Minibinder substitutions against a Bacillota BMC domain-containing protein

The binder covers a surface of this BMC domain-containing protein where a helix lies beside several strands and their loops. All structures and effects on binding described here are computed, not measured.

Target sequence: MKGTALGLIETVGLTAAVTALDAACKTADVTLVGYEKVIGAGKAVSVAIQVVGEVAAVQAAVNAGAAAGGRVGKVLAARVIPRPHEEVDQLIKKFEKNLKKEEKKEE

Starting binder, 88 residues: SPEQGVRRILRVLLKILQENKPKSLAQFAKALEPLDRAIAKDEEFDSNYPDWDIAFEKIMAIRTALAAGESAEKERQDAIATLKRLLN

Here is the predicted structure of the unmutated complex.
Amino acid sequence: MKGTALGLIETVGLTAAVTALDAACKTADVTLVGYEKVIGAGKAVSVAIQVVGEVAAVQAAVNAGAAAGGRVGKVLAARVIPRPHEEVDQLIKKFEKNLKKEEKKEE
Amino acid sequence: SPEQGVRRILRVLLKILQENKPKSLAQFAKALEPLDRAIAKDEEFDSNYPDWDIAFEKIMAIRTALAAGESAEKERQDAIATLKRLLN
């Protein structure tokens, strides 16, 4: 997944976040690589979703995810960062390692 | 207190996970609707309270398994066990 764009969708609430992720993944070939709980967003739980893929795929996924999330709740931000720093590659590798660990525990 | 607000929300989440076995992100999103409503209504809930961080990570583990197209039953059971310990 080198040479990829990073897509970010920040929502208020967990339902909007999961709905946005579902739409993003169904619309384009993107991979979930992370999430963050947004600290200091008042009482509400704010969640940032991080996906990666080719720039066009990420743009389509973020657009669709933000639209779907916005129909269910509030979208605070939707951004695409083309050709992000080396840190995105580290996030991708971390996510892949965590997935392999979970598969071994199931065995 | 913020602790009591978080404990009420953890109890809502526990019930949701016990009553729902989501097989897709869409099913999981729908199952989480009562949790979001409970959070919005709870005047004492503080998302920065440490026990919420633990619960949040368990929710994200279920989401990640479902996003990968995999069964989330291991993650669901782990979340249930963790919530029971936090509420004990």

Each mutant is built on and compared with the parent sequence, meaning the best design so far. Substitutions always refer to the binder.

Mutant 1. If we introduce Glu43Arg/Trp52Asp/Glu57Ile, predicted binding is far looser, and no reliable complex emerges. In the parent's helix 3, Trp52 rests on target Leu14, Lys37 and Val45, and Glu57 hydrogen-bonds to target Tyr35; loop residue Glu43 only grazes the target. Putting a charge in place of the large indole is a plausible cause, though it is not tested alone.

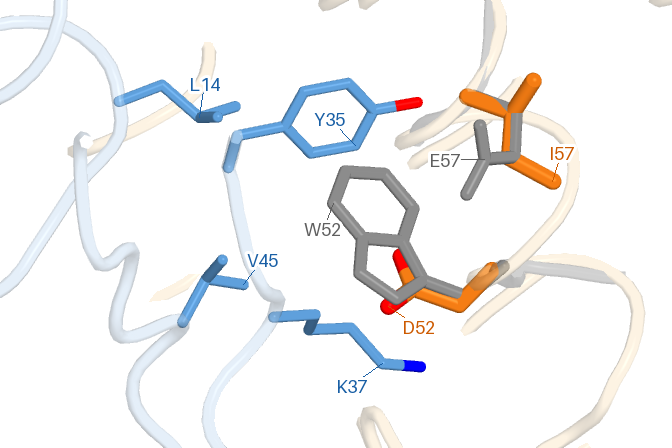
Glu57Ile and Trp52Asp, overlaid on the parent's pose near target Leu14, Tyr35, Lys37 and Val45, with old side chains gray, new ones orange and target residues blue. The close-ups each come from a single predicted structure, whose polar contacts are dashed; the description keeps to bonds found in a majority of the models.

Mutant 2. Assuming the binder acquires Glu33Tyr/Phe56Leu/Asn88Gln, the complex is predicted to be more stable. Tyr33 in helix 2 keeps the backbone hydrogen bond to target Thr15. Leu56 in helix 3 retains target Tyr35, Lys37 and Val47 but loses Leu14, and residue 88 makes no lasting contact either way. These contacts do not explain the gain. All three substitutions enter the parent sequence.

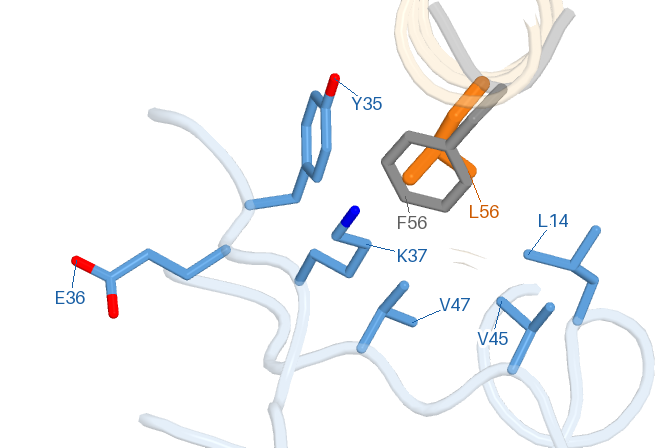
Phe56Leu with target Leu14, Tyr35, Lys37 and Val47.

Mutant 3. Binding after Leu56Ile is predicted to be much weaker. Isoleucine touches target Leu14 but gives up Tyr35, Lys37 and Val47. The two side chains are the same size, so shape is the likely problem: branching next to the backbone may keep isoleucine from reaching the strands.

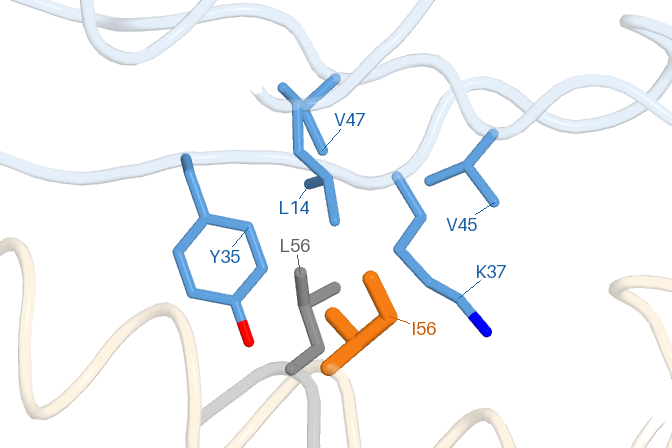
Leu56Ile with target Leu14, Tyr35, Lys37 and Val47.

Mutant 4. The modeled complex suggests that Arg63Met, versus the parent sequence, tightens binding. Arginine in helix 3 lies against target Leu21, Leu32 and Tyr35 without a salt bridge, whereas methionine settles on target Val18 and Leu21. A flexible, uncharged side chain probably suits this hydrophobic patch better. Met63 is carried forward.

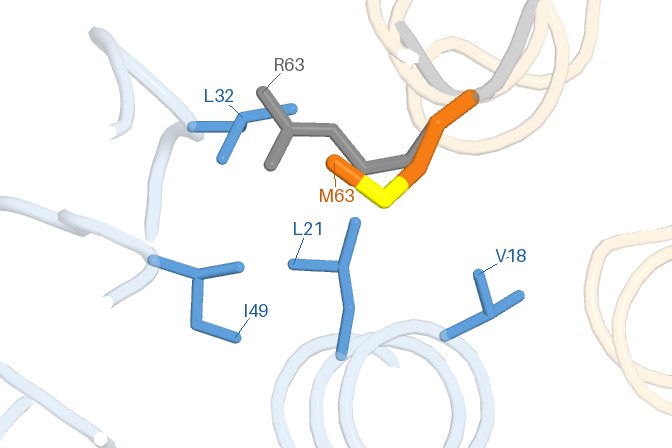
Arg63Met, with the old binder overlaid on the new pose, near target Val18, Leu21 and Leu32.

Mutant 5. If we introduce Leu25Ala/Phe28Leu/Met60Phe, we can expect looser binding. In helix 2, shortening Leu25 gives up target Val18 and Leu21, leaving only Asp22, while Leu28 still meets Val18. Phe60 in helix 3 extends from target Tyr35 to Leu32, Gly34 and Phe95. Lost cover on the target helix may outweigh these additions, but the effects are not separated.

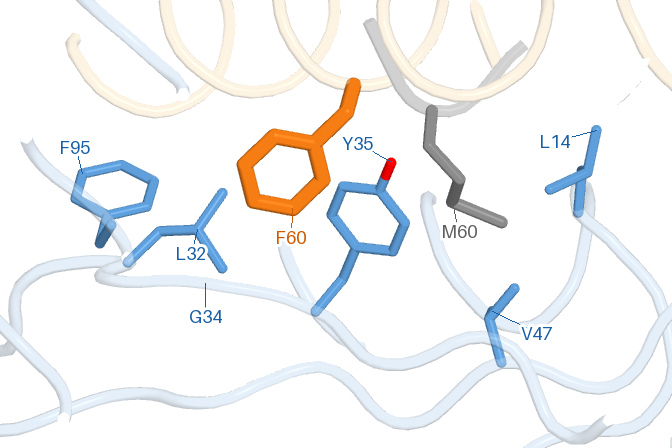
Met60Phe with target Leu32, Gly34, Tyr35 and Phe95.

Mutant 6. Assuming the binder acquires Ala26Glu/Ala29Asp/Phe45Met, the modeled complex is less stable. Asp29 gains a hydrogen bond to target Thr19, but Glu26 hardly reaches the target and binder Phe28 slips off Val18. In the loop, Met45 largely loses the contact phenylalanine makes with target Val45. Reduced packing, or new acids near target Asp22, could be responsible.

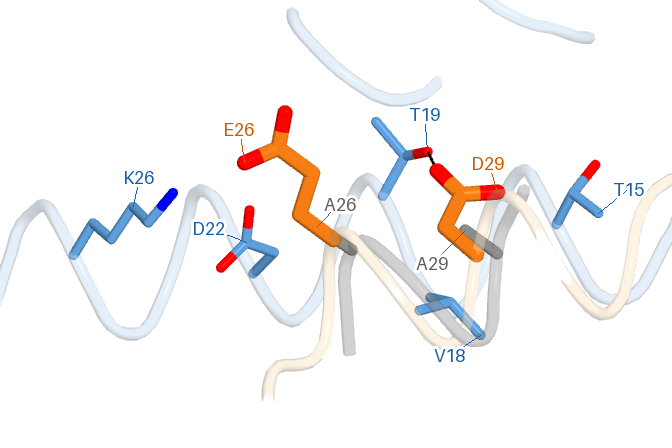
Ala29Asp and Ala26Glu with target Val18, Thr19, Asp22 and Lys26.

Mutant 7. Binding after Ala29Asp/Asp36Leu/Asp53Met is predicted to be far weaker, with no dependable placement of the binder. In the parent, Asp36 in helix 2 hydrogen-bonds to the backbone of target Leu14 and Thr15 and to the Thr15 side chain, while Asp53 in helix 3 forms a salt bridge with target Lys37. Neither nonpolar replacement can make these bonds, and Asp29 also puts a charge beside target Val18.

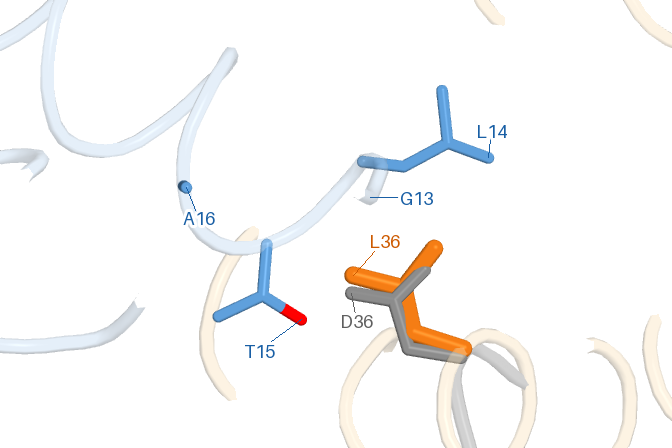
Asp36Leu, overlaid on the parent's pose, near target Gly13, Leu14 and Thr15.

Mutant 8. The modeled complex suggests that Ser47Pro leaves binding about unchanged. This loop residue keeps its backbone hydrogen bond to target Lys37. The proline ring adds contact with target Ile39 and Val45, but binder Trp52 loses Val45, which may offset it. The parent keeps serine.

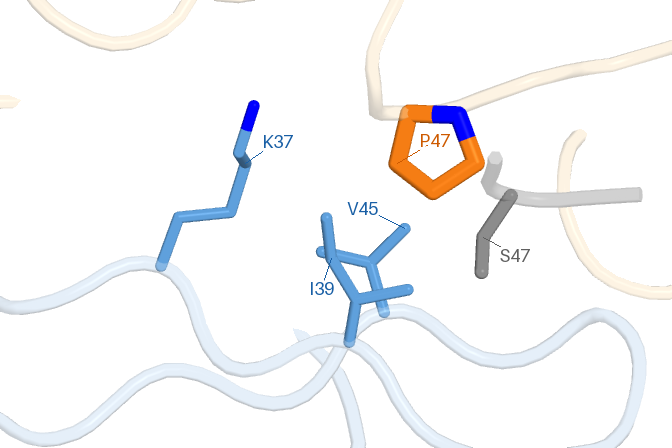
Ser47Pro with target Lys37, Ile39 and Val45.

Mutant 9. If we introduce Ser47Val, predicted binding holds steady, and the parent stays as it is. The bond to target Lys37 again survives. Because it comes from the main chain, serine, proline and valine can apparently all serve.

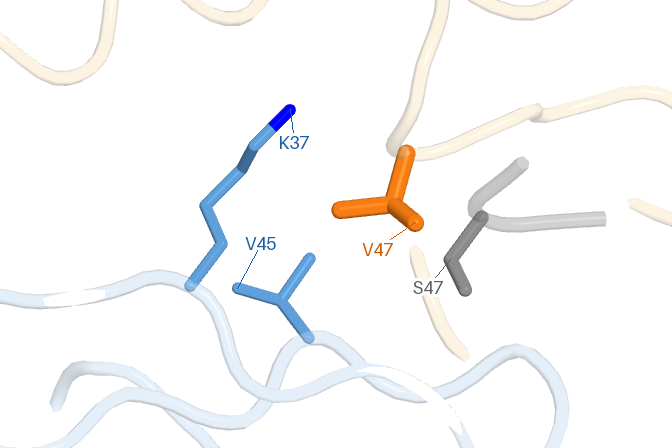
Ser47Val with target Lys37 and Val45.

Mutant 10. Assuming the binder acquires Asp36Phe, the complex is expected to be much less stable. The ring touches only target Gly13, and all of the aspartate's hydrogen bonds to Leu14 and Thr15 disappear. Those residues begin a target helix, where exposed backbone NH groups welcome a carboxylate. This single substitution suggests that Asp36Leu also contributes to the loss in mutant 7.

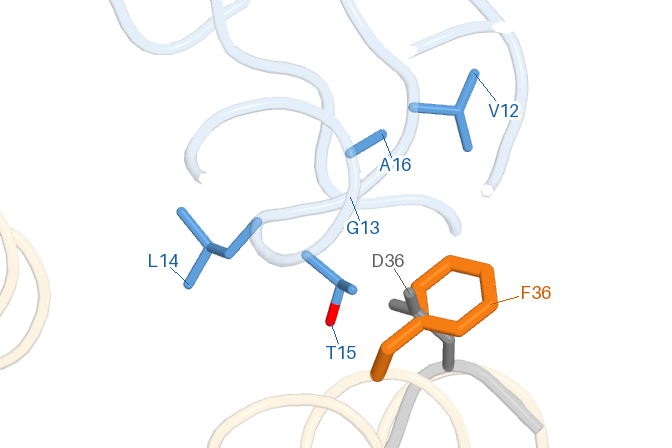
Asp36Phe with target Gly13, Leu14 and Thr15.

Mutant 11. Binding after Thr64Tyr is predicted to be about the same. Threonine in helix 3 only brushes target Leu32, while tyrosine lies against both Leu32 and Phe95. The added contact at this edge brings no clear benefit, and Thr64 stays.

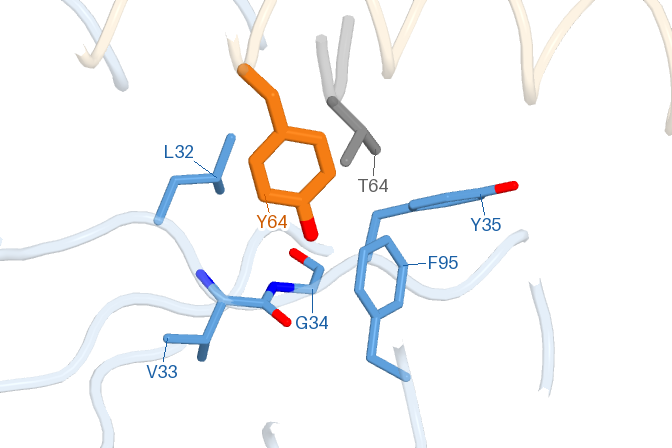
Thr64Tyr with target Leu32 and Phe95.

Mutant 12. The modeled complex suggests that Asp42Tyr/Glu70Lys/Lys74Gln makes little difference to binding. Loop residue 42 loses a marginal contact with target Lys43, and neither loop residue 70 nor residue 74 in helix 4 engages the target consistently, before or after. Their peripheral location probably explains the tolerance. None is adopted.

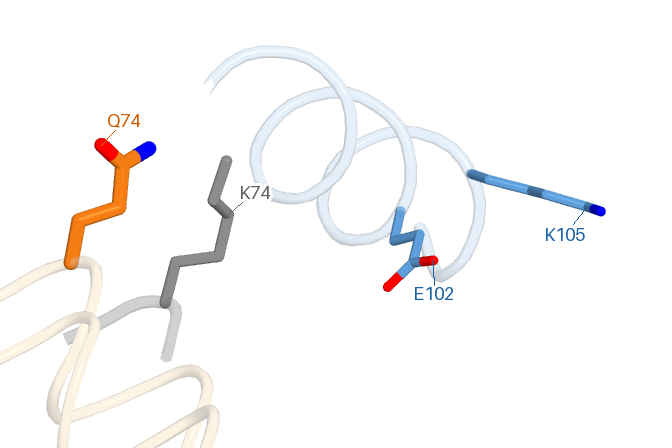
Lys74Gln with target Glu102 and Lys105.

Mutant 13. If we introduce Leu56Phe, we can expect tighter binding. Leucine in the current parent touches target Tyr35 and Lys37, whereas the restored ring spans Leu14, Glu36, Lys37 and Val47. Nearby, binder Glu57 hydrogen-bonds to target Tyr35, Ile59 meets Leu14 and Met63 meets Tyr35. Phenylalanine seems to fill the space between helix and strands better, hinting that the gain in mutant 2 comes from its other substitutions. This becomes the parent sequence.

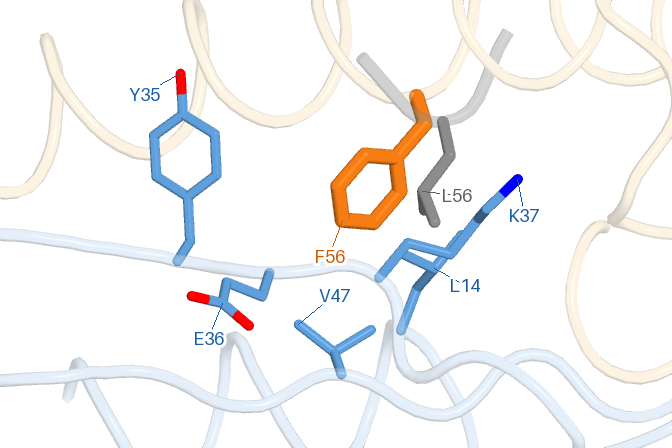
Leu56Phe with target Leu14, Glu36, Lys37 and Val47.

Mutant 14. Assuming the binder acquires Leu32Met, the predicted complex is about as stable as before. Binder Leu32 in helix 2 skims target Leu14, Thr15 and Val18, and methionine makes firmer contact with Leu14. Several binder residues already cover Leu14, so another may add little. The parent is retained.

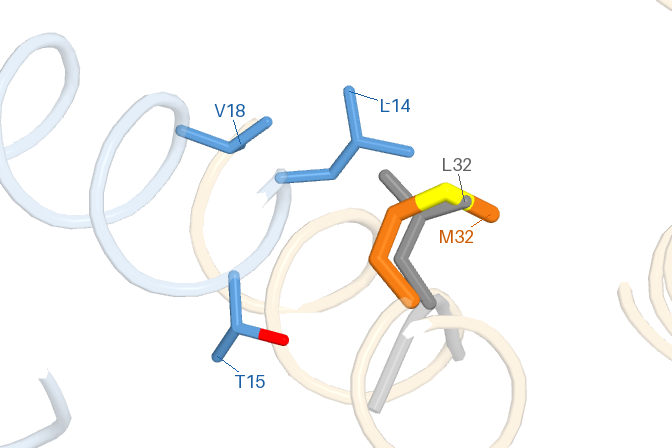
Leu32Met with target Leu14, Thr15 and Val18.

Mutant 15. Binding after Ala67Arg is computed to be essentially the same. Alanine in helix 3 scarcely reaches the target, while arginine lies along target Leu21 and Cys25 and hydrogen-bonds to the Val30 backbone. Binder Met63 trades target Tyr35 for Ile49. The cost of ordering a long side chain may cancel the new contacts, and Ala67 stays.

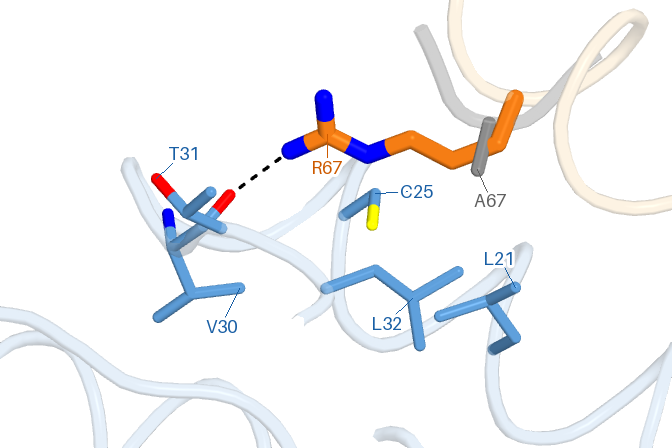
Ala67Arg with target Leu21, Cys25 and Val30.

Mutant 16. The modeled complex suggests that Trp52Ile/Phe56Asn/Met60Tyr greatly loosens binding. Ile52 touches target Lys37 instead of Leu14 and Val45. Asn56 hydrogen-bonds to target Tyr35 but loses all of phenylalanine's packing partners, and Tyr60 spreads onto target Leu32 and Gly34. Binder Ile39 and Phe45 also leave target Val45. Removing two central aromatic side chains probably hollows out the interface.

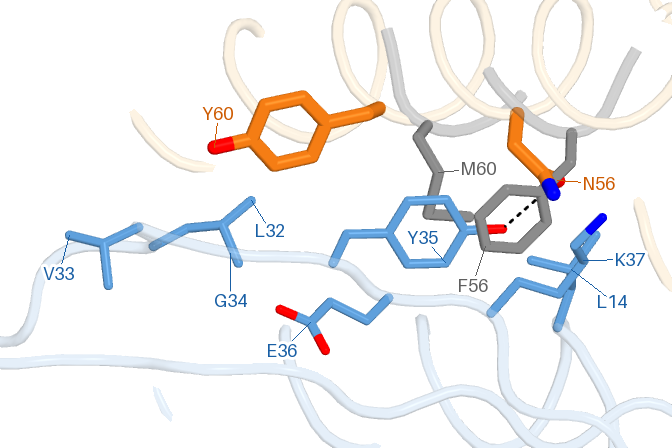
Phe56Asn and Met60Tyr with target Leu14, Leu32, Tyr35 and Lys37.

Mutant 17. If we introduce Leu32Val, predicted binding stays about level, and the parent is kept. Valine contacts target Leu14, while binder Tyr33 loses its backbone bond to target Thr15. Binder position 32 appears to accept aliphatic side chains of several sizes.

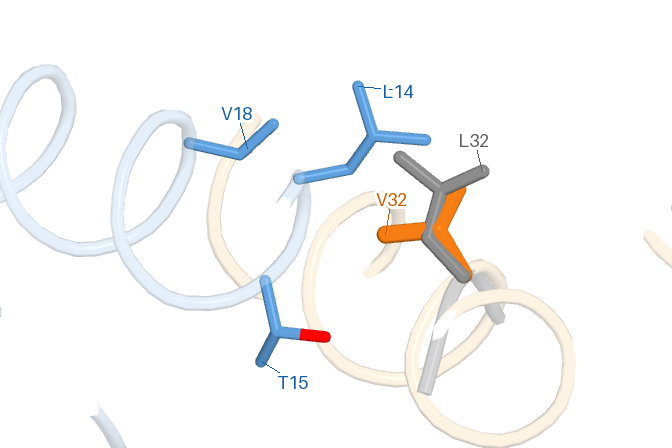
Leu32Val with target Leu14, Thr15 and Val18.

The best design overall is mutant 13, which differs from the start by Glu33Tyr/Arg63Met/Asn88Gln. It is predicted to bind far better than the starting binder, through a confidently modeled interface.

Final binder: SPEQGVRRILRVLLKILQENKPKSLAQFAKALYPLDRAIAKDEEFDSNYPDWDIAFEKIMAIMTALAAGESAEKERQDAIATLKRLLQ

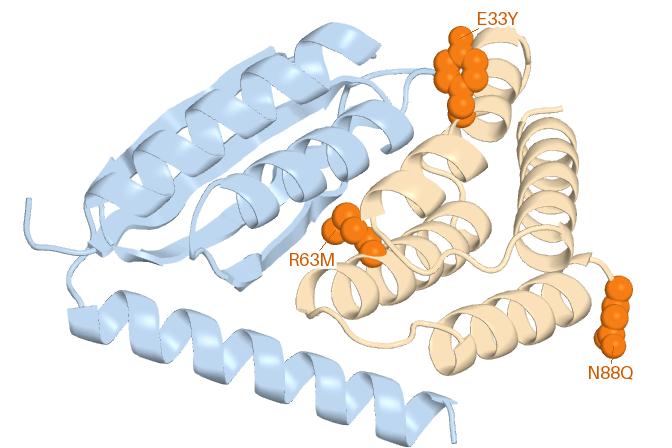
The whole final complex, with the target pale blue, the binder pale orange and side chains that differ from the start as orange spheres.

The predictions favor a hydrophobic center with precise polar anchors. The binder needs aspartate at 36 to cap the target helix at Leu14 and Thr15, phenylalanine at 56 between target Leu14 and the strands, and an uncharged side chain such as methionine at 63 against target Val18 and Leu21.

On weaker evidence, since they change only in combination, the predictions also favor keeping binder Trp52 and Phe45 over target Val45, Leu25 and Phe28 over Val18, Asp53 paired with Lys37, and Glu57 bonded to Tyr35. Binder positions 32, 42, 47, 64, 67, 70 and 74 tolerate the replacements tried, without clear gain. They argue against nonpolar residues at binder position 36, isoleucine at 56 and, less certainly, smaller or polar replacements for the central aromatics and new acids facing the target helix.